Engineer: The target is a putative sensory transduction regulator from Actinomycetes.

Target sequence: MSAEAAARAAVERCLAEAGVDFESPSPGSYLVRLPGRRKLATWTWLVVGAHSVKVEAFFCRRPDENHAAFYRWLLEKNARMYGVRFALDPIGDVYLTGHIAHAAVGDDEVDRVLGAVLEYSDDYFNPALELGFGTAIRKEWAWRTSRGESTRNLEAFRHLAEPAE

Starting nanobody sequence: EVQLVESGGGLVQAGGSLRLSCAASGFTISSGNLYWYRQAPGKEREWVAAIDFNGFTIYADSVKGRFTISRDNSKNTVYLQMNSLKPEDTAVYYCNVELYGRAGYYENYWGQGTQVTVSS

Here is the predicted structure of the unmutated complex.
């Protein structure tokens, strides 16, 4: 069995054992739904290549503002993260990305990396949004309030709705 | 006003088919991820199927091969085609729209549900 074929089998076994919901749209590619508390789901690709399994999960859109502080914050978080790190795509959207060496795939590493993706994606989401989208959040809170609409999904950002004085 | 309205539920014999629809108004679904959930009496709400903004789909194991989620952005509607229905599929079915707005922040909308009853 080739190292690539063995890695595919190990990924499939790990996904089945973890009880995560996934699909394989083509051989060696796996799209995994990781349910969260702040984000309803983090959609994560696992792609088995010749030498490694690539991990890639969308985190958030390119920030509107506060770019220097936002990117510094991402870099500071990267220094302490396991298995994946924040990166930008060509249009500036933020992803968690990483690679798992084929030699490591068979030792529960897929599950450990998926756990890290979920933890970082879910735990860092609200702080990242506050940092890069604070103005838009304040405007949306005001808009919903003025229309009598629920602000329930914005509750984590209530301190941004209050007047600065 | 923002609304999600499910339709297409009803009573059907085991082995039969139903097509659920969920029409959105007051917002556009094209950039959103779309979900179907269900809740049987006395049980917790469970996820059934998902389709992302690119059209990739994921299904719960209990419905794989029998259910198909789809979206029609031009009609602002998500669908659930349910084939080979079983009595254990009996539940209230809810659609959910997960949006990332132009600012990247997260919004989540739920419909009121449509009853599906599968008789043995």
């Amino acid at each position: 069995m080739s190292a690539e074929a063995a890695a595919r089998a190990a990924v499939e076994r790990c996904l089945a054992e973890a009880g995560v919901d996934f699909e394989s749209p083509s051989p060696g590619s796996y799209l995994v739904r990781l349910p969260g508390r702040r984000k309803l789901a983090t959609w994560t690709w696992l792609v088995v290549g010749a030498h490694s399994v690539k991990v890639e999960a969308f985190f958030c859109r390119r920030p509107d503002e506060n770019h220097a502080a936002f990117y510094r914050w991402l870099l500071e978080k990267n220094a302490r993260m396991y298995g994946v790190r924040f990166a930008l795509d060509p249009i500036g959207d933020v992803y968690l990305t990483g690679h798992i060496a084929h030699a490591a795939v068979g030792d529960d590493e897929v599950d450990r990396v998926l756990g890290a993706v979920l933890e970082y994606s879910d735990d860092y989401f609200n702080p990242a949004l506050e940092l890069g989208f604070g103005t838009a959040i304040r405007k949306e809170w005001a808009w919903r309030t003025s229309r009598g609409e629920s602000t329930r999904n914005l509750e984590a950002f209530r301190h941004l709705a209050e007047p600065a004085e | 006003e923002v609304q999600l309205v499910e339709s297409g539920g009803g009573l059907v014999q085991a082995g039969g088919s139903l097509r659920l629809s969920c029409a959105a108004s007051g917002f556009t679904i094209s950039s959103g991820n779309l979900y179907w959930y269900r809740q049987a009496p006395g049980k917790e709400r469970e996820w059934v199927a998902a389709i992302d903004f690119n059209g990739f789909t994921i299904y719960a194991d209990s419905v794989k091969g029998r259910f198909t989620i789809s979206r029609d952005n031009s009609k602002n509607t998500v669908y659930l085609q349910m084939n080979s229905l079983k009595p254990e599929d009996t539940a209230v079915y809810y659609c959910n729209v997960e949006l990332y707005g132009r600012a990247g922040y997260y919004e989540n909308y739920w419909g009121q549900g449509t009853q599906v009853t599968v008789s043995s």

Analyst: All structures and outcomes discussed here are computed predictions, with no experimental measurement behind them.

Engineer: With residues numbered sequentially along each chain, the first round is Y105L, in the binder's CDR3. What happens?

Analyst: The predicted effect is large and positive, and this design becomes the current lead. Tyr105 hydrogen-bonds to the target's Glu140 and lies against Glu140 and Leu154. Leucine gives up the bond, keeps both neighbours and also reaches target Phe157. A nonpolar side chain probably fits this leucine and phenylalanine patch better than a phenol does.

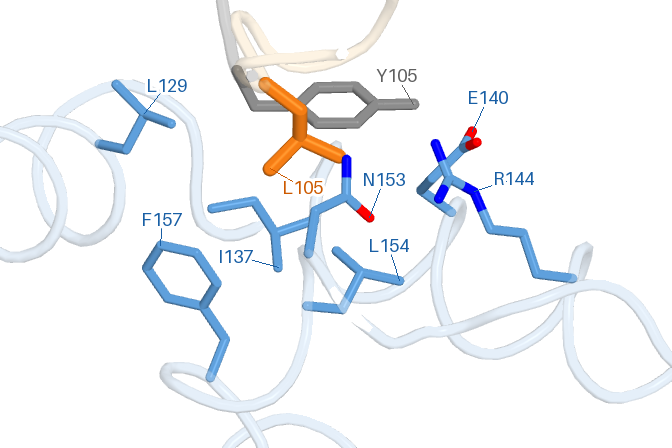
Y105L, with the old side chain in gray, the new one in orange, and target residues including Glu140, Leu154 and Phe157 in blue. Dashes in these pictures mark polar contacts in a single prediction; the discussion ignores those that don't recur across predictions.

Engineer: What does Y35E, in CDR1, do on top of that?

Analyst: It ranks far better and is carried forward. Tyr35 touches the target's Leu40, Ala41 and Trp43 and hydrogen-bonds to the tryptophan. Glutamate trades those contacts for a salt bridge with target Arg33, while binder Glu98 settles against target Leu40 and binder Leu105 against target Leu129. The benefit could come from charge pairing, from removing a bulky ring, or from both.

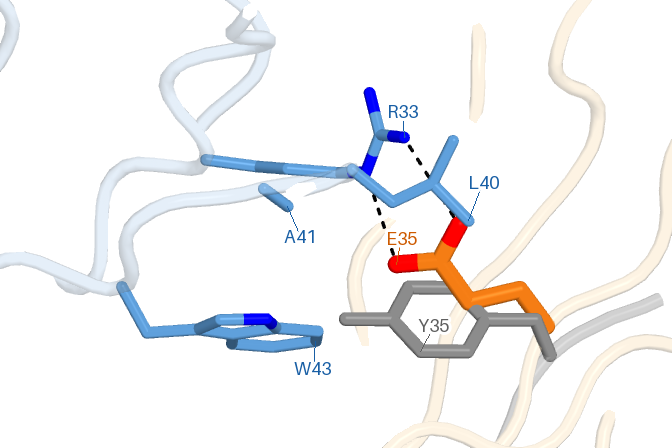
Y35E beside target Arg33, Leu40, Ala41 and Trp43.

Engineer: How about E98D, in CDR3?

Analyst: That is predicted to impair binding greatly. Glu98 rests on target Leu40, whereas aspartate, a carbon shorter, pairs with target Lys39. The binder shifts, and its Tyr100 loses hold of target Lys39 and Phe125. Since the charge is unchanged, reach appears to be what matters.

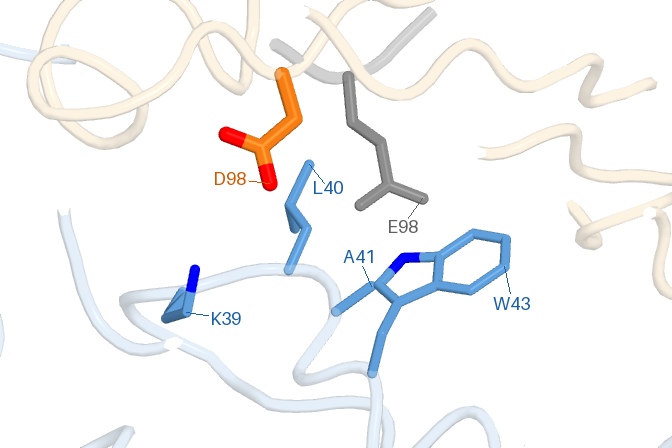
E98D with target Lys39, Leu40, Ala41 and Trp43.

Engineer: And G104N, in the same loop?

Analyst: It ranks far worse than the current lead. Gly104 only grazes the target's Arg61, Phe125, Leu129 and Phe133, and asparagine merely brushes target Glu140. Nearby, binder Tyr100 loses its bond to target Lys39, and binder Arg102 no longer lies against Glu140. Glycine may permit a loop shape that a side chain disturbs.

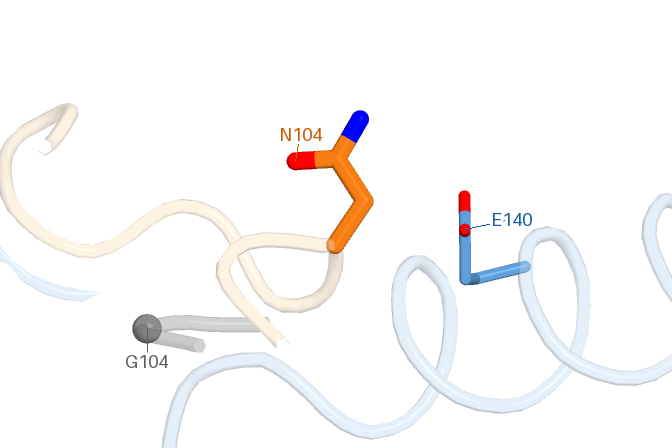
G104N near target Glu140, with the old binder laid onto the new pose.

Engineer: What comes of Y100Q, also in CDR3?

Analyst: The predicted effect is strongly negative. Tyr100 sits among the target's Lys39, Phe58, Arg61 and Phe125 and hydrogen-bonds to the lysine. Glutamine touches target Cys60 and Arg61 and bonds to the Arg61 backbone, but leaves both phenylalanines. A new polar bond apparently cannot replace a ring nestled among aromatic neighbours.

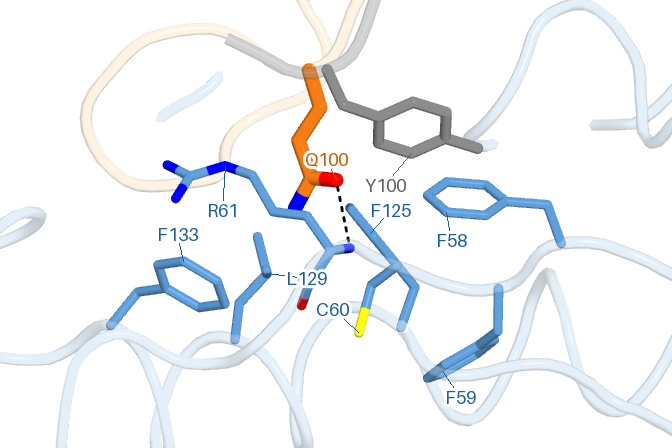
Y100Q among target Phe58, Cys60, Arg61 and Phe125.

Engineer: How does the CDR3 change Y106L fare?

Analyst: It ranks about the same, so the current lead keeps tyrosine. Tyr106 contacts target Lys39, Leu40 and Phe125 and hydrogen-bonds to the Leu40 backbone. Leucine lets go of Leu40 but still covers Lys39 and Phe125, and binder Glu98 picks up a bond to that backbone. This suggests that the tyrosine hydroxyl is dispensable here.

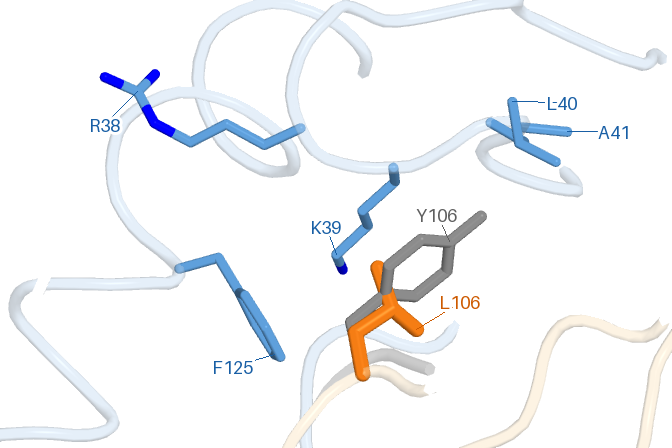
Y106L next to target Lys39, Leu40 and Phe125.

Engineer: Turning to CDR2, what about I58F?

Analyst: Binding is predicted to be much impaired. Ile58 fits against the target's Asp21, Phe22, Leu31 and Trp43. Phenylalanine retains Leu31 and Trp43 but exchanges the others for target Glu23, and binder Asn33 comes away from Trp43. Both side chains are hydrophobic, so the ring's size or flat shape is the likely problem.

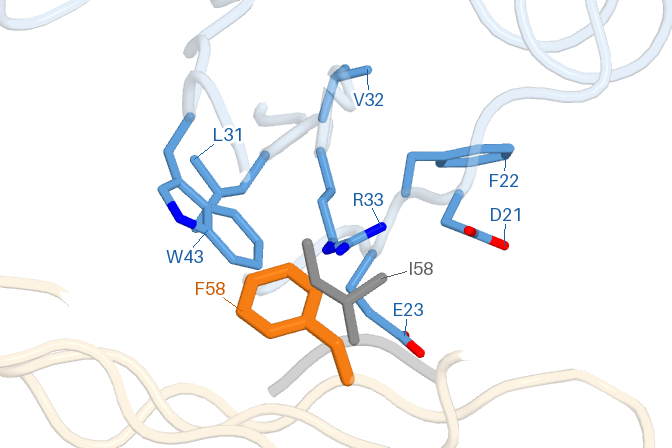
I58F with target Asp21, Phe22, Glu23, Leu31 and Trp43.

Engineer: What does E35D do, back in CDR1?

Analyst: It ranks worse. Aspartate still forms the salt bridge with target Arg33, so the contacts at this position do not explain the drop. Binder Tyr106 does stop packing against target Leu40, which may reflect an adjustment around the shorter side chain.

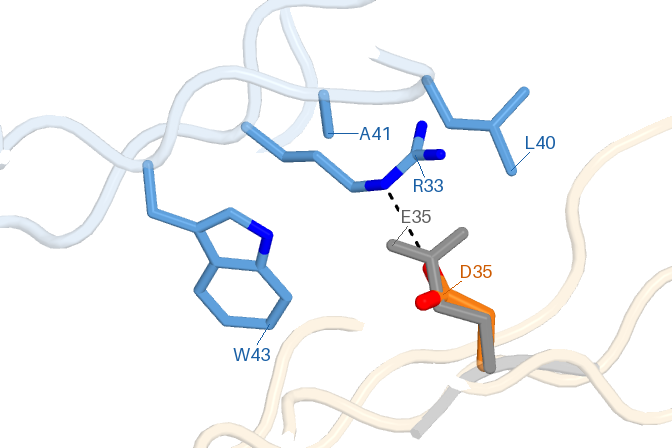
E35D near target Arg33, Leu40, Ala41 and Trp43.

Engineer: And histidine at that position, E35H?

Analyst: The predicted effect is negative, and Glu35 stays. Histidine leans on target Arg33 and Leu40 without a salt bridge. Binder Glu98 slips off Leu40, although it gains a hydrogen bond to target Trp43. Taken with tyrosine and aspartate, this suggests that the site suits glutamate's combination of length, flexibility and charge.

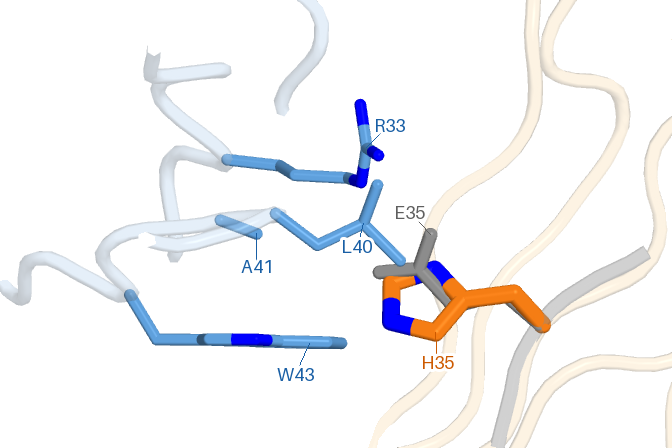
E35H alongside target Arg33, Leu40, Ala41 and Trp43.

Engineer: Where does N33Y, also in the binder's CDR1, rank?

Analyst: Far worse than the current lead. Asparagine and tyrosine both touch target Trp43, so the ring finds no new partner. Binder Glu98 gains bonds to the backbone of target Leu40 and Ala41, while binder Tyr106 loses its packing against Leu40. Crowding is possible, but the contacts offer no clear reason for so large a drop.

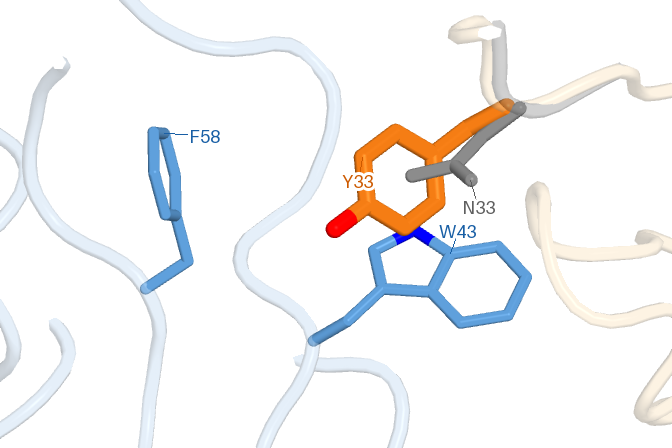
N33Y with target Trp43 and Phe58.

Engineer: What happens with I58D, in CDR2?

Analyst: The predicted effect is large and negative. The binder cannot be placed reliably on the target, so there are no new contacts to describe. Aspartate would remove isoleucine's nonpolar cover from target Leu31 and Trp43 and bring a negative charge near target Asp21. Together with phenylalanine, it points to a need for a compact hydrophobic residue.

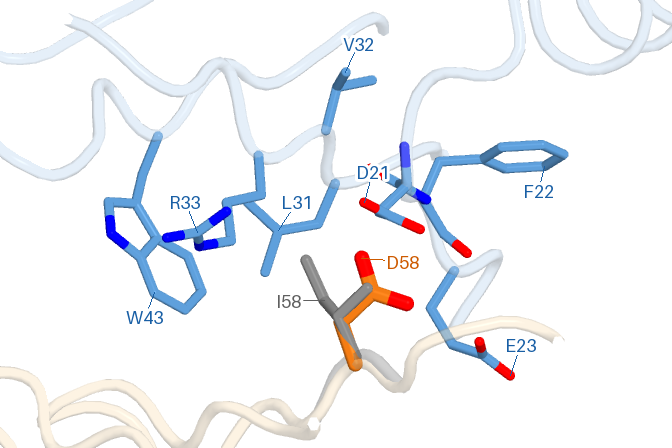
I58D laid onto the earlier design's pose, with target Asp21, Phe22, Leu31 and Trp43.

Engineer: And D52I, in the same loop?

Analyst: It is predicted to improve binding and joins Y105L and Y35E in the current lead. Asp52 touches only target Trp43, while isoleucine spans Trp43 and Leu31, plausibly a better match for that nonpolar surface. Binder Glu98 also gains hydrogen bonds to target Trp43 and the Ala41 backbone. Binder Glu35 loses its salt bridge with target Arg33, so that pairing does not seem essential.

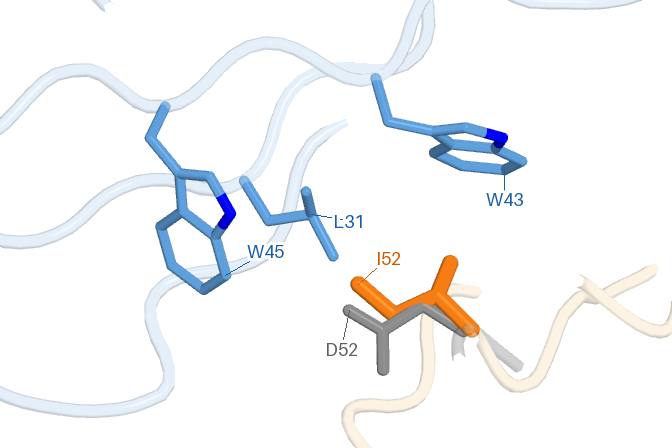
D52I beside target Leu31, Trp43 and Trp45.

Engineer: From that design, what does Y100E do in CDR3?

Analyst: It ranks far worse. Glutamate makes a salt bridge with target Arg61, but gives up tyrosine's bond to target Lys39 and its packing with Lys39, Phe58 and Phe125. As with glutamine, a flexible polar chain turns to Arg61 and abandons the phenylalanines, which strengthens the case for a ring here.

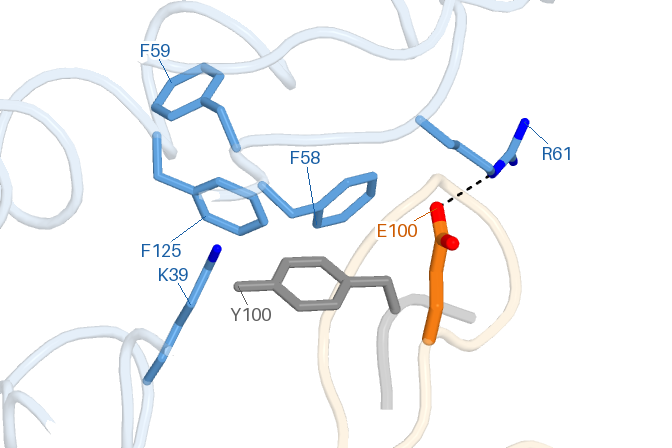
Y100E among target Lys39, Phe58, Arg61 and Phe125.

Engineer: How does G104Y, further along CDR3, turn out?

Analyst: It is predicted to impair binding. Glycine's glancing contacts disappear, and tyrosine finds no lasting partner. Binder Tyr100 loses its bond to target Lys39, as it does with G104N, and binder Ala103 leaves target Ile137. Both replacements seem to unsettle the loop while adding little of their own.

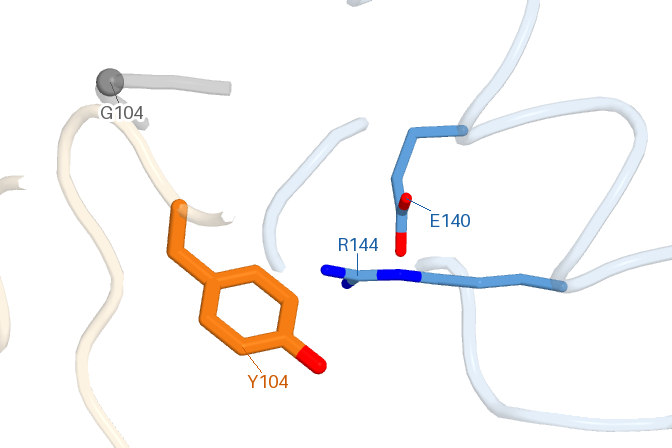
G104Y near target Glu140 and Arg144, with the old binder laid onto the new pose.

Engineer: What about E98M, in that loop too?

Analyst: The predicted effect is strongly negative. In the current lead, Glu98 lies against target Leu40 and hydrogen-bonds to target Trp43 and the Ala41 backbone. Methionine only skims Ala41, and binder Tyr100 again loses its bond to target Lys39. Methionine offers length without a carboxylate and aspartate the reverse, so the position appears to need both.

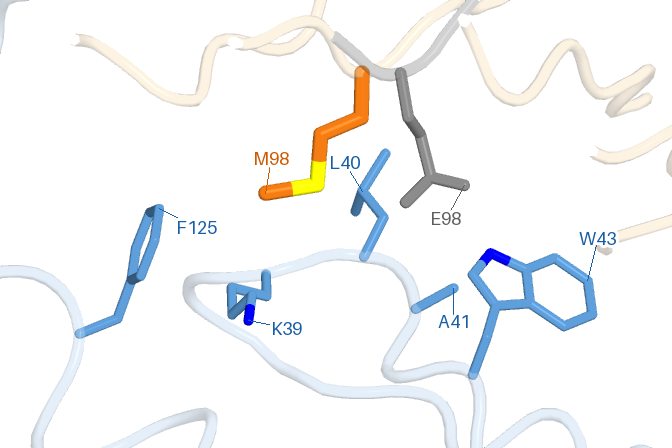
E98M with target Lys39, Leu40, Ala41 and Trp43.

Engineer: What is the effect of Y106I, in CDR3?

Analyst: The design ranks worse. Isoleucine keeps target Lys39 and Phe125 but lacks tyrosine's bond to the target's Leu40 backbone. Binder Glu98 switches to that backbone, giving up its bonds to target Ala41 and Trp43. Leucine is tolerated with similar packing, so branching close to the backbone may be at fault, though that round starts from an earlier lead.

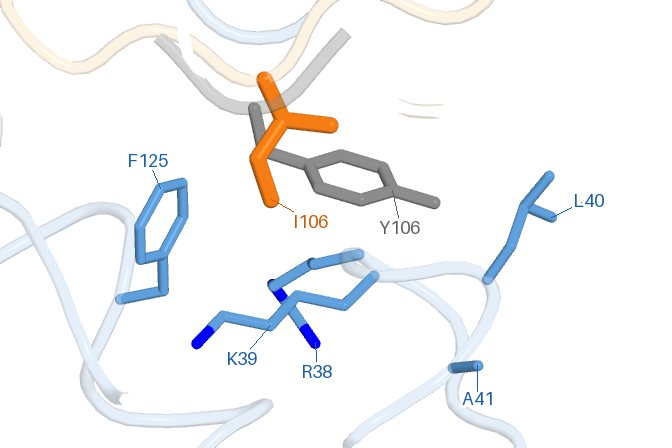
Y106I beside target Lys39, Leu40, Ala41 and Phe125.

Engineer: And R102H, another CDR3 change?

Analyst: The predicted effect is roughly neutral, and arginine is retained. Arg102 lies against target Glu140 and forms a salt bridge with it. Histidine keeps the contact without the bridge, which suggests that this charge pair contributes little overall.

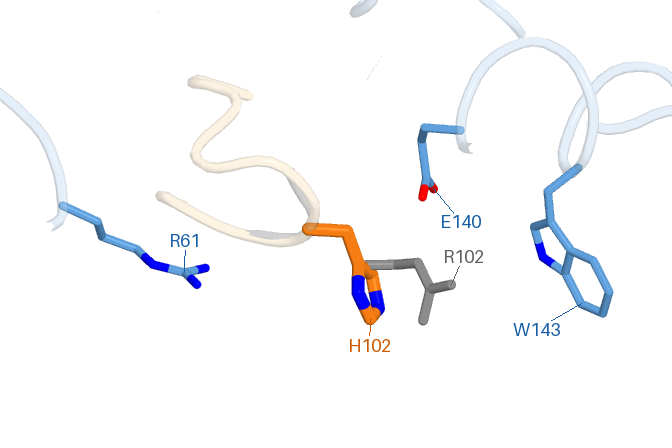
R102H with target Arg61, Glu140 and Trp143.

Engineer: What does Y106S do in the same loop?

Analyst: It is predicted to impair binding severely. Serine still touches target Phe125, and its backbone bonds to target Asn153, but tyrosine's contacts with target Lys39 and the Leu40 backbone are gone. Binder Tyr100 also loses its bond to Lys39. Comparing serine with leucine and isoleucine, enough bulk to cover both Lys39 and Phe125 seems more useful than a hydroxyl.

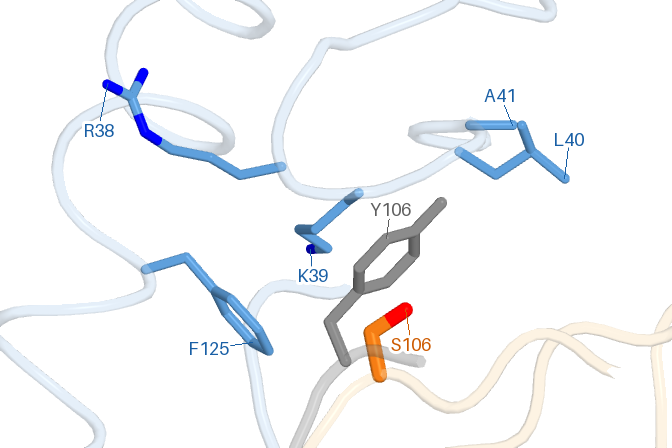
Y106S next to target Lys39, Leu40 and Phe125.

Engineer: Which design is best overall?

Analyst: Y35E+D52I+Y105L, which ranks far better than the start and has a confidently predicted interface.

Its sequence is: EVQLVESGGGLVQAGGSLRLSCAASGFTISSGNLEWYRQAPGKEREWVAAIIFNGFTIYADSVKGRFTISRDNSKNTVYLQMNSLKPEDTAVYYCNVELYGRAGLYENYWGQGTQVTVSS

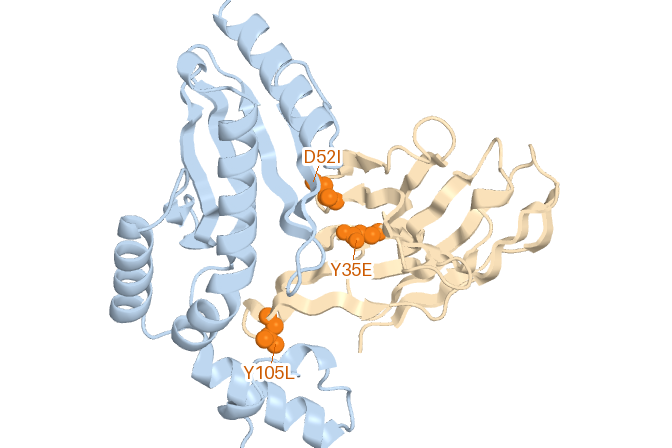
The whole final complex, with the target in pale blue, the binder in pale orange and the side chains of Y35E+D52I+Y105L as orange spheres.

Engineer: So what does this target want from a binder?

Analyst: The predictions favor aliphatic side chains on two nonpolar patches. Binder Leu105 meets the target's Leu129, Ile137, Leu154 and Phe157, while binder Ile52 and Ile58 cover Leu31 and Trp43 on the target's strands.

Around the target's Lys39, Leu40 and Ala41, they favor glutamate at binder position 98 for its reach and hydrogen bonds, tyrosine at 100 to link Lys39 with target Phe58 and Phe125, and tyrosine or leucine at 106. Glycine is preferred at 104. Glutamate is the best residue tried at 35, although it ends up against target Trp43 without its salt bridge. Position 102 accepts arginine or histidine.

On the binder, they argue against rings at 35 and 58, tyrosine at 33, aspartate at 58, a shortened or nonpolar chain at 98, flexible polar residues at 100, added bulk at 104, and serine or isoleucine at 106. A new salt bridge is a poor guide by itself: those at 98 and 100 come with lost packing and much weaker predicted binding.